The target is a bacterial GIY-YIG domain-containing protein.

Target sequence: MNIKNREKEIEEIVNGVFKIIDKDNIDEIKYDVISRGCPHEPKGLPKNKMGIYMFIYGDRFLKIGRVGNKSNARFVSQHYNPNSSKSNLAKSILKDEDMKDFNLDEKSVGKWIKDECFRIDILVDDSLGIRALSVIESILQYKYKPIYEGFKSQR

Starting nanobody, numbered sequentially along the chain: QVKLQQSGGGLVQPGGSLRLSCAASESVIGYALVGWYRQAPGNQRELVATIRPFGRLEYADSVKGRFTISRDNAKNTVYLQMNNLEPGDTAVYYCNLKVLSEGGKVYDYWGQGTQVTVSS

Structure prediction before any mutation:
Amino acid sequence: MNIKNREKEIEEIVNGVFKIIDKDNIDEIKYDVISRGCPHEPKGLPKNKMGIYMFIYGDRFLKIGRVGNKSNARFVSQHYNPNSSKSNLAKSILKDEDMKDFNLDEKSVGKWIKDECFRIDILVDDSLGIRALSVIESILQYKYKPIYEGFKSQR
Amino acid sequence: QVKLQQSGGGLVQPGGSLRLSCAASESVIGYALVGWYRQAPGNQRELVATIRPFGRLEYADSVKGRFTISRDNAKNTVYLQMNNLEPGDTAVYYCNLKVLSEGGKVYDYWGQGTQVTVSS
């Protein structure tokens, strides 16, 4: 896995969307692509920021999603606890028959995600707007085809 | 389909060393879950060492400090360096790759096995 190549691809996508958006002061809107690593610890959503999160195992994206500035729990915790929401990464992994050889359960899956998955976040100023963030997320889903959400999934 | 070809092994005296090799037919070693297992007669196959997809290493307690797992992505080959061998290490050793496909299926590949015998 070449993470630096993936970071550059993601930056090109964000910059490409910025070129398409007809918005005053678009050049003042800041973003960061942050590799949290593997193992990783999630970090809270900074004030006045929106986010996109990406989880990777091996060469495959597992999940890509977005949050607005008021959705910190989804950004930092819900994907590691299968009982935290109706749809999260931990629950998707536990329901996936193709992941049964990993012998994961409700007690172990959260730590497994932190220890074994690579996490990349995109942090963007709120001023970009949720509609533009949704475009970025959709392009990432199309390009990387995450197993549990996106182009090939009907979940 | 990935094929795994093992080499190395043989007979060695206690305290000796061997290196096992496992060559993959496709370029998958760099992102697979890589493992070495062993099976002694009358026993179940047990995990010896593993490399996680992002490089984290894990060893069975019985081999820590004596065995080293490694990979060479350019050669599509996994290695198990076994030092200070003991009679209890006598077994057939198997390499294993688990590959997560685009559709989310996990493909499980096994090598043919390599005999390691440690006797005085």
């Amino acid at each position: 896995m070449n993470i630096k190549n993936r970071e550059k691809e993601i930056e090109e996508i964000v910059n490409g969307v910025f070129k398409i958006i007809d918005k005053d002061n678009i050049d003042e809107i800041k973003y960061d692509v942050i590799s949290r690593g593997c193992p990783h610890e999630p970090k809270g959503l900074p004030k006045n920021k929106m986010g996109i999160y990406m989880f990777i195992y091996g060469d495959r994206f597992l999940k890509i999603g977005r949050v607005g500035n008021k959705s910190n729990a989804r950004f930092v915790s819900q994907h590691y606890n299968p009982n935290s929401s109706k749809s999260n990464l931990a629950k998707s992994i536990l329901k996936d028959e193709d992941m049964k050889d990993f012998n994961l359960d409700e007690k172990s899956v959260g730590k497994w995600i932190k220890d074994e998955c690579f996490r990349i976040d995109i942090l963007v100023d709120d001023s970009l707007g949720i509609r533009a963030l949704s475009v970025i997320e959709s392009i990432l889903q199309y390009k990387y085809k995450p197993i549990y959400e996106g182009f090939k999934s009907q979940r | 389909q990935v094929k795994l070809q093992q080499s190395g092994g043989g007979l060695v005296q206690p305290g000796g060393s061997l290196r096992l090799s496992c060559a993959a037919s496709e370029s998958v070693i760099g992102y697979a879950l890589v493992g070495w297992y062993r099976q002694a007669p009358g026993n179940q196959r047990e995990l010896v060492a593993t490399i996680r997809p992002f490089g984290r290493l894990e060893y069975a307690d019985s081999v820590k400090g004596r065995f080293t797992i490694s990979r060479d992505n350019a050669k599509n080959t996994v290695y198990l360096q076994m030092n200070n061998l003991e009679p209890g290490d006598t077994a057939v050793y198997y390499c294993n790759l688990k590959v997560l496909s685009e559709g989310g299926k996990v493909y499980d590949y096994w090598g043919q096995g390599t005999q390691v015998t440690v006797s005085s």

All structures and effects on binding described here are computed rather than measured, and reflect how a structure prediction model rates each interface.

## V28I

The starting nanobody is the first template, the design against which a mutant is judged. V28I lengthens a CDR1 side chain that has no lasting contact with the target. The mutant is predicted to bind better and becomes the template. I28 also stays clear of the target, although binder E102 in CDR3 now rests against target R60. The contacts offer no direct explanation for the gain.

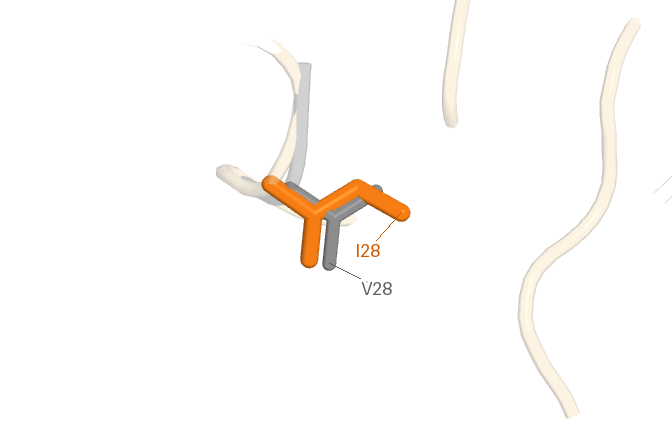
V28I is shown with the old side chain in gray and the new in orange; target residues, blue in close-ups, are too distant to appear here. In every panel, a dashed line is a polar contact in that particular model; the text counts only contacts that most of the models share.

## R56G/K98R/S101I

In CDR2, R56 forms a salt bridge with target D115. In CDR3, K98 grazes target D101, and S101 brushes target R60 and I147. R56G/K98R/S101I brings a large predicted loss, and the mutant cannot be placed reliably on the target. Removal of the salt bridge is a plausible cause, but the CDR3 swaps may contribute.

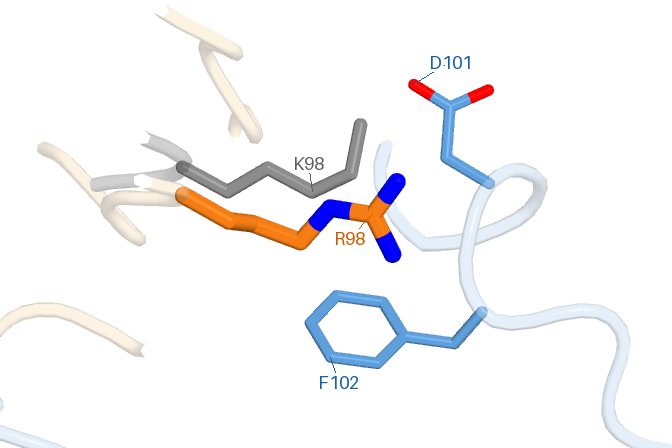
K98R is shown beside target D101 and F102.

## R52L/P53E

R52L/P53E alters neighbors in CDR2: R52 lies against target E116 and pairs with its charge, while P53 rests on target Y57 and G58. The mutant is predicted to bind far worse, and its position on the target is uncertain. Removing a positive charge and adding a negative one near E116 may be unfavorable, as may losing the proline ring that stiffens the loop.

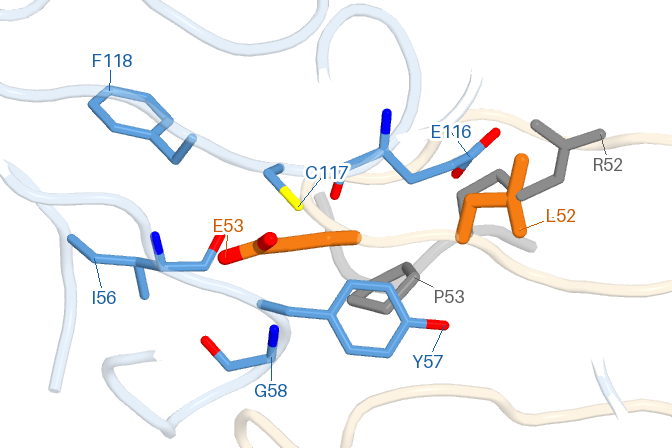
R52L and P53E are shown with target Y57, G58, E116 and their neighbors.

## Y31D/L33W/G104W

Binder Y31 lies across target G58 and D59. L33 only skims target Y57 and F102, as G104 does target D96, D98 and I147. Y31D/L33W/G104W is far inferior by the score, with no dependable model of the complex. An aspartate could repel target D59, and either tryptophan could be too large for its site.

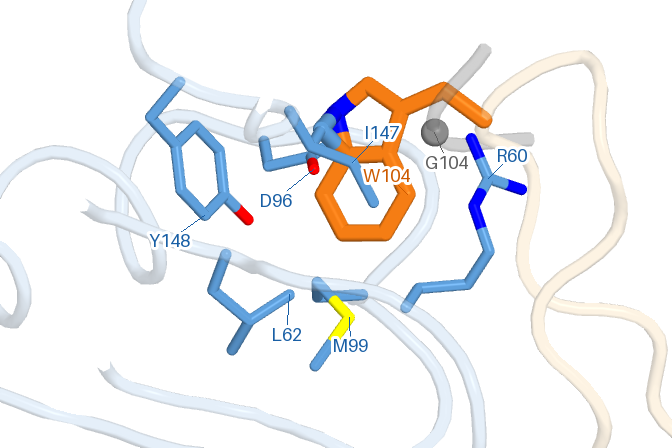
G104W is shown among target residues including R60, D96, M99 and I147.

## R52Y/S101D/E102F

R52Y/S101D/E102F replaces the arginine paired with target E116, the serine that brushes target R60 and I147, and the glutamate resting against R60. The predicted effect is strongly negative. No clear binding arrangement emerges, so the new contacts are unknown. The added rings may be hard to accommodate, but no single swap can be blamed.

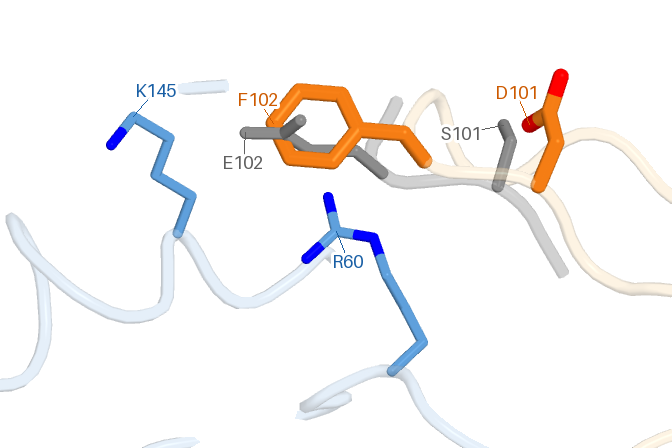
S101D and E102F are shown with target R60 and K145.

## Y31F/L100F/S101G

In the template, Y31 covers target G58 and D59, L100 nestles among target Y57, R60 and I147, and S101 lightly meets the latter pair. Y31F/L100F/S101G is predicted to be very harmful.

F31 keeps the old contacts and adds target M1, while G101 still grazes R60. F100 retains Y57 and R60 but trades I147 for target F102. These modest shifts do not explain so large a loss. The ring at binder position 100 may fit poorly, or the glycine may loosen CDR3.

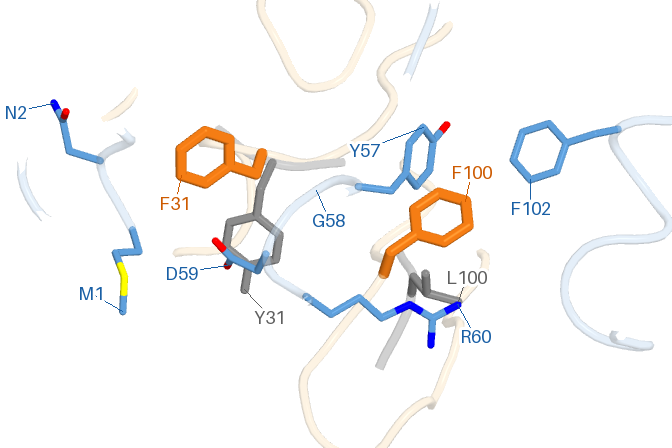
Y31F and L100F are shown with target residues including M1, Y57, D59, R60 and F102.

## E58D

E58D shortens an acidic CDR2 side chain that makes no consistent contact with the target. The mutant is predicted to bind worse. Binder D58 is likewise out of contact, so the interface gives no explanation, though an indirect effect on the shape of CDR2 is possible.

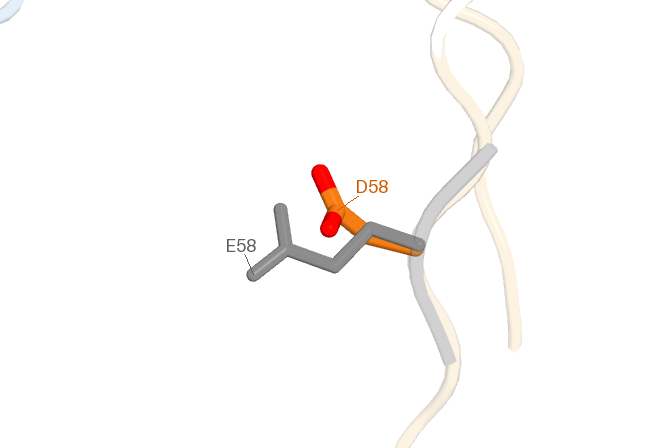
E58D is shown with no target residue near enough to draw.

## S101A

S101A removes the hydroxyl from a CDR3 residue at the edge of target R60 and I147. The swap is predicted to be harmless but offers no advantage, and it is not kept. Alanine makes the same glancing contacts, while binder F54 loses touch with target G58. The hydroxyl appears to contribute little.

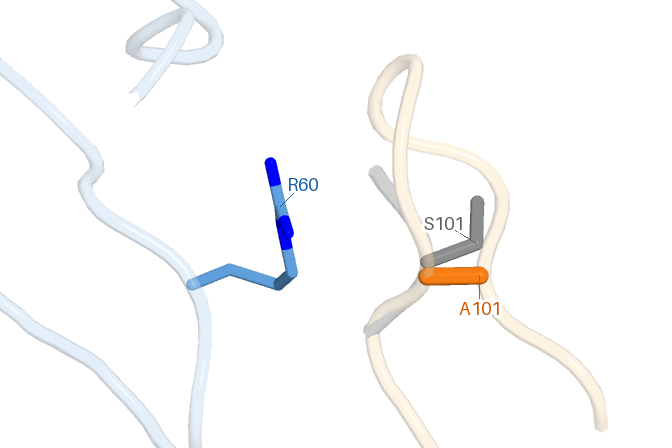
S101A is shown next to target R60.

## Y31R/G104P

Y31R/G104P changes the tyrosine lying on target G58 and D59 and the glycine that skirts target D96, D98 and I147. The result is a large predicted loss, without a trustworthy placement of the binder. Arginine might seem suited to D59, but it lacks tyrosine's aromatic face. Proline, for its part, may forbid a backbone shape that glycine allows.

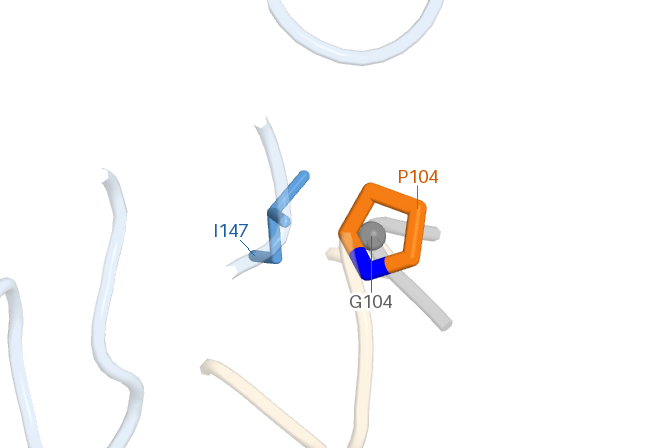
G104P is shown near target I147, with the mutant laid onto the template's pose.

## L100I

Binder L100 sits against target Y57, R60 and I147, and L100I moves its branch point closer to the backbone. Predicted binding is about the same, so the template stays.

I100 keeps Y57 and R60, exchanges I147 for target M99, and forms a backbone hydrogen bond to R60. Elsewhere, binder K98 meets target F102 and binder E102 leaves R60. The site seems to accept either branched aliphatic shape.

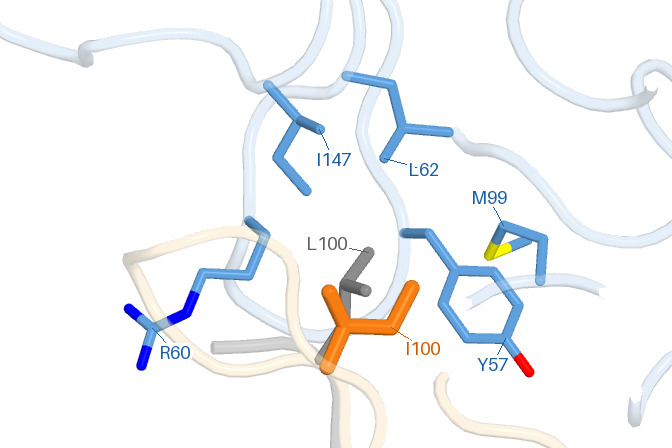
L100I is shown with target Y57, R60, L62, M99 and I147.

## R52S/V99Y

R52S/V99Y shrinks the CDR2 arginine that forms a salt bridge with target E116 and enlarges a CDR3 valine that has no regular partner on the target. The mutant is predicted to bind better, and both swaps join V28I in the template.

S52 holds E116 through a hydrogen bond. Y99 lies against target D59 and hydrogen-bonds to it and to target R60. Binder R56 settles against target D115 and E116, and binder L33 against target F102, while the contacts of binder F54 with G58 and binder E102 with R60 disappear. Serine may leave room for R56 to approach the acidic patch, and tyrosine seems to supply reach and polarity that valine lacks. Their shares of the gain cannot be separated here.

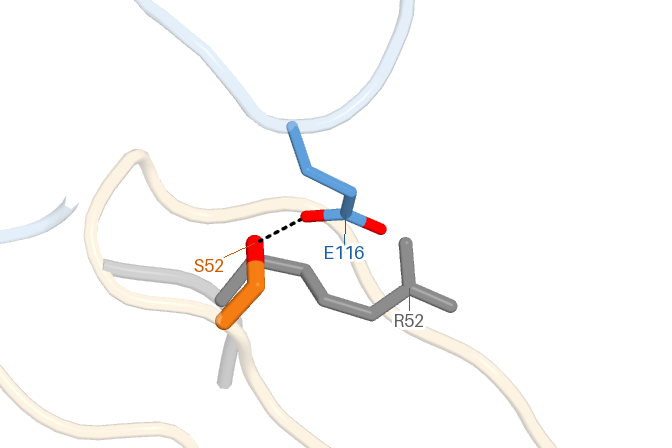
R52S is shown beside target E116.

## F54T

The ring of F54 in CDR2 is surrounded by target C38, I56, Y57 and F118. F54T, which substitutes a small polar side chain, is inferior by the score. T54 gains a hydrogen bond to target E116 but keeps only C38 of the old partners. That bond apparently cannot repay the loss of broad hydrophobic contact.

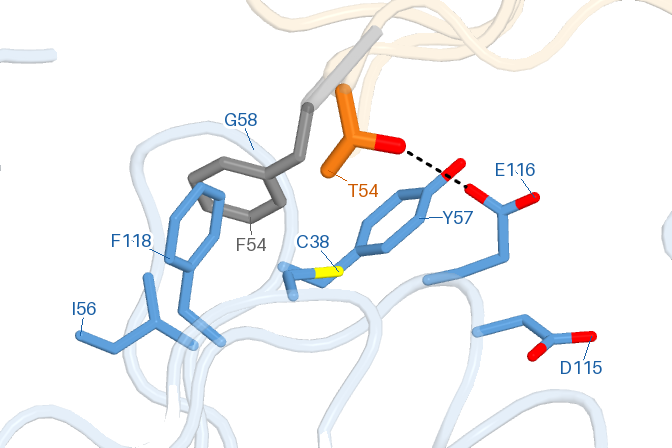
F54T is shown with target residues including C38, I56, Y57, E116 and F118.

## Y99Q/L100H

Binder Y99 hydrogen-bonds to target D59 and R60. Its neighbor L100 touches target Y57, R60 and I147 and has a backbone hydrogen bond to R60. Y99Q/L100H is predicted to bind much worse, and the modelled complex is too uncertain to read. Glutamine gives up the aromatic surface, while histidine brings a polar ring to a largely nonpolar site. Either could unseat CDR3.

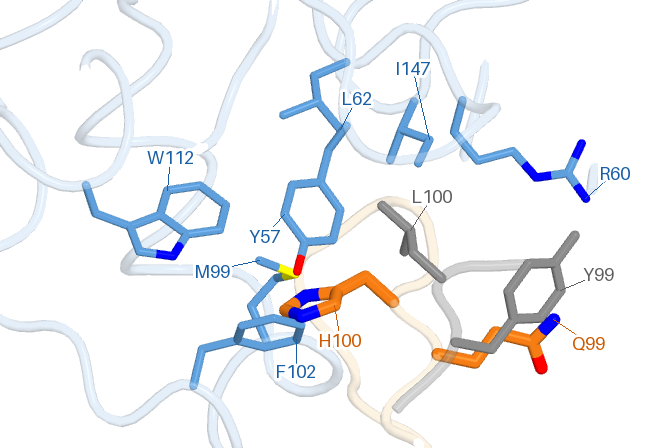
Y99Q/L100H is laid onto the template's pose, with target residues including Y57, R60, M99, F102 and I147.

## Y31H/R56T/V106Y

Y31H/R56T/V106Y touches every CDR. Y31 covers target G58 and D59 and hydrogen-bonds to the backbone of target M1. R56 forms salt bridges with target D115 and E116. V106 leans on target D98 and F102, with a backbone hydrogen bond to D98.

The predicted effect is strongly negative, and no convincing placement remains. Lost charge pairing is a likely contributor, since the mutant carrying R56G also fares badly, but neither isolates that position.

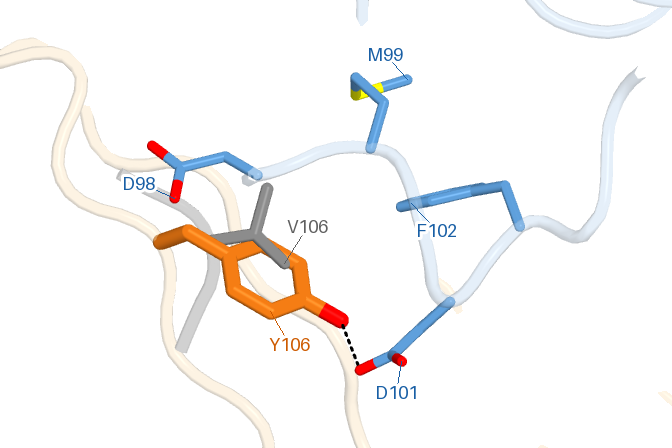
V106Y is shown with target D98, M99, D101 and F102.

## L100F/E102W

L100F/E102W puts aromatic rings in place of the leucine lodged against target Y57, R60 and I147 and a glutamate that now only brushes R60. The mutant is far inferior by the score.

F100 contacts target Y57, R60, M99 and F102, W102 reaches target K145, and binder S101 gains a backbone hydrogen bond to R60. However, binder Y99 loses its hydrogen bond to R60, and binder V106 loses its bond to target D98 and its contact with target F102. The added bulk seems to make its contacts at the expense of established ones nearby.

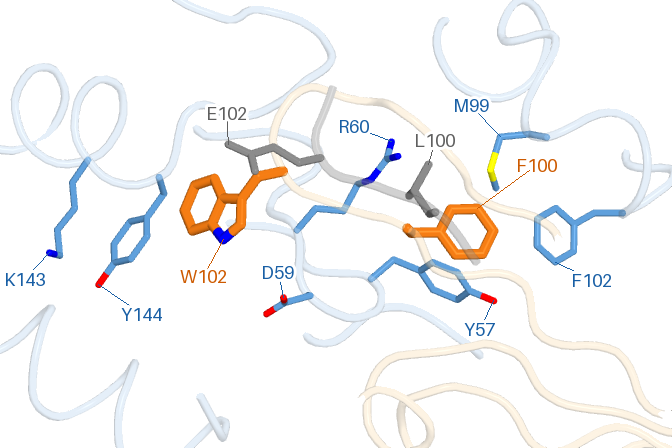
L100F and E102W are shown with target residues including Y57, R60, M99, F102 and Y144.

## L33F

L33 in CDR1 rests against target F102, and L33F makes it aromatic. The predicted effect is neutral, and the template keeps leucine. F33 meets the same partner, while binder L100 slips away from target I147. Either hydrophobic side chain appears adequate here.

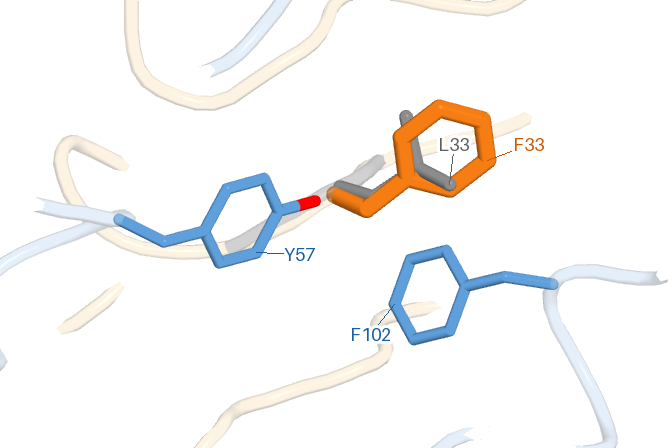
L33F is shown with target Y57 and F102.

## V34T/L100I/S101A

V34 in CDR1 has no persistent target contact. L100 lies against target Y57, R60 and I147, with a backbone hydrogen bond to R60, and S101 just reaches that arginine. V34T/L100I/S101A gives a predicted gain and becomes the template.

T34 remains out of contact. I100 keeps the backbone bond and fits against target Y57, R60, M99 and F102, while A101 adds its own backbone bond to R60. Binder F54 also picks up target I3. CDR3 may now sit more snugly along R60. Since L100I and S101A are each neutral on an earlier template, the gain could arise from their pairing, their new surroundings or an indirect effect of V34T.

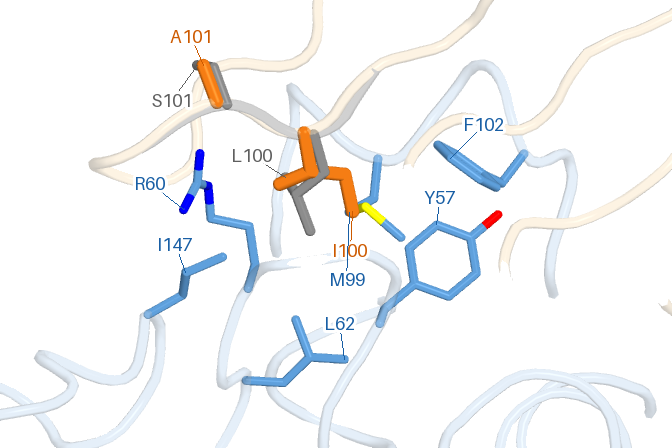
L100I and S101A are shown with target Y57, R60, L62, M99, F102 and I147.

## Y99I

Y99I replaces the CDR3 tyrosine that lies on target D59 and hydrogen-bonds to D59 and R60. The swap is predicted to be harmful and is not kept. Like the original valine, I99 makes no sustained contact with the target. This single change suggests that tyrosine's reach and hydroxyl matter at this charged patch.

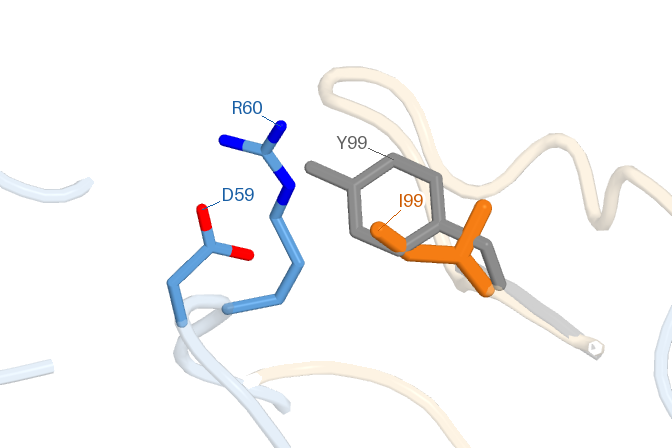
Y99I is shown beside target D59 and R60.

## What the target asks of a binder

The best design carries V28I/V34T/R52S/V99Y/L100I/S101A. It is predicted to bind far better than the starting nanobody, and its interface is modelled with confidence.

Final sequence: QVKLQQSGGGLVQPGGSLRLSCAASESIIGYALTGWYRQAPGNQRELVATISPFGRLEYADSVKGRFTISRDNAKNTVYLQMNNLEPGDTAVYYCNLKYIAEGGKVYDYWGQGTQVTVSS

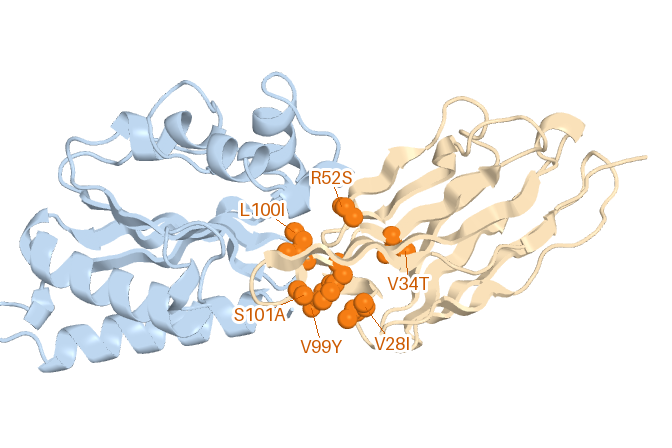
The whole final complex is shown with the target in pale blue, the binder in pale orange and the side chains that differ from the start as orange spheres.

In CDR2, the predictions favor a large hydrophobic ring at position 54, set against target I3, C38, I56, Y57 and F118. Beside it, the best design keeps P53 on target Y57 and G58 and meets the acidic target D115 and E116 with R56, helped by a small hydrogen-bonding serine at 52.

In CDR3, they favor tyrosine at 99 for target D59 and R60, a branched aliphatic residue at 100, and a small one at 101, with backbone hydrogen bonds to R60. Binder Y31 on target M1, G58 and D59, a hydrophobic residue at 33 on target F102, and binder K105 and V106 at target D98 round out the modelled interface.

The predictions argue against replacing the binder's ring at 54 with threonine or the one at 99 with isoleucine, and against shortening its E58, even though that residue makes no steady contact. With less certainty, because the evidence comes from combined swaps, they also disfavor removing Y31, P53 or R56, placing a ring at 100, and adding bulky or rigid residues at 102, 104 and 106.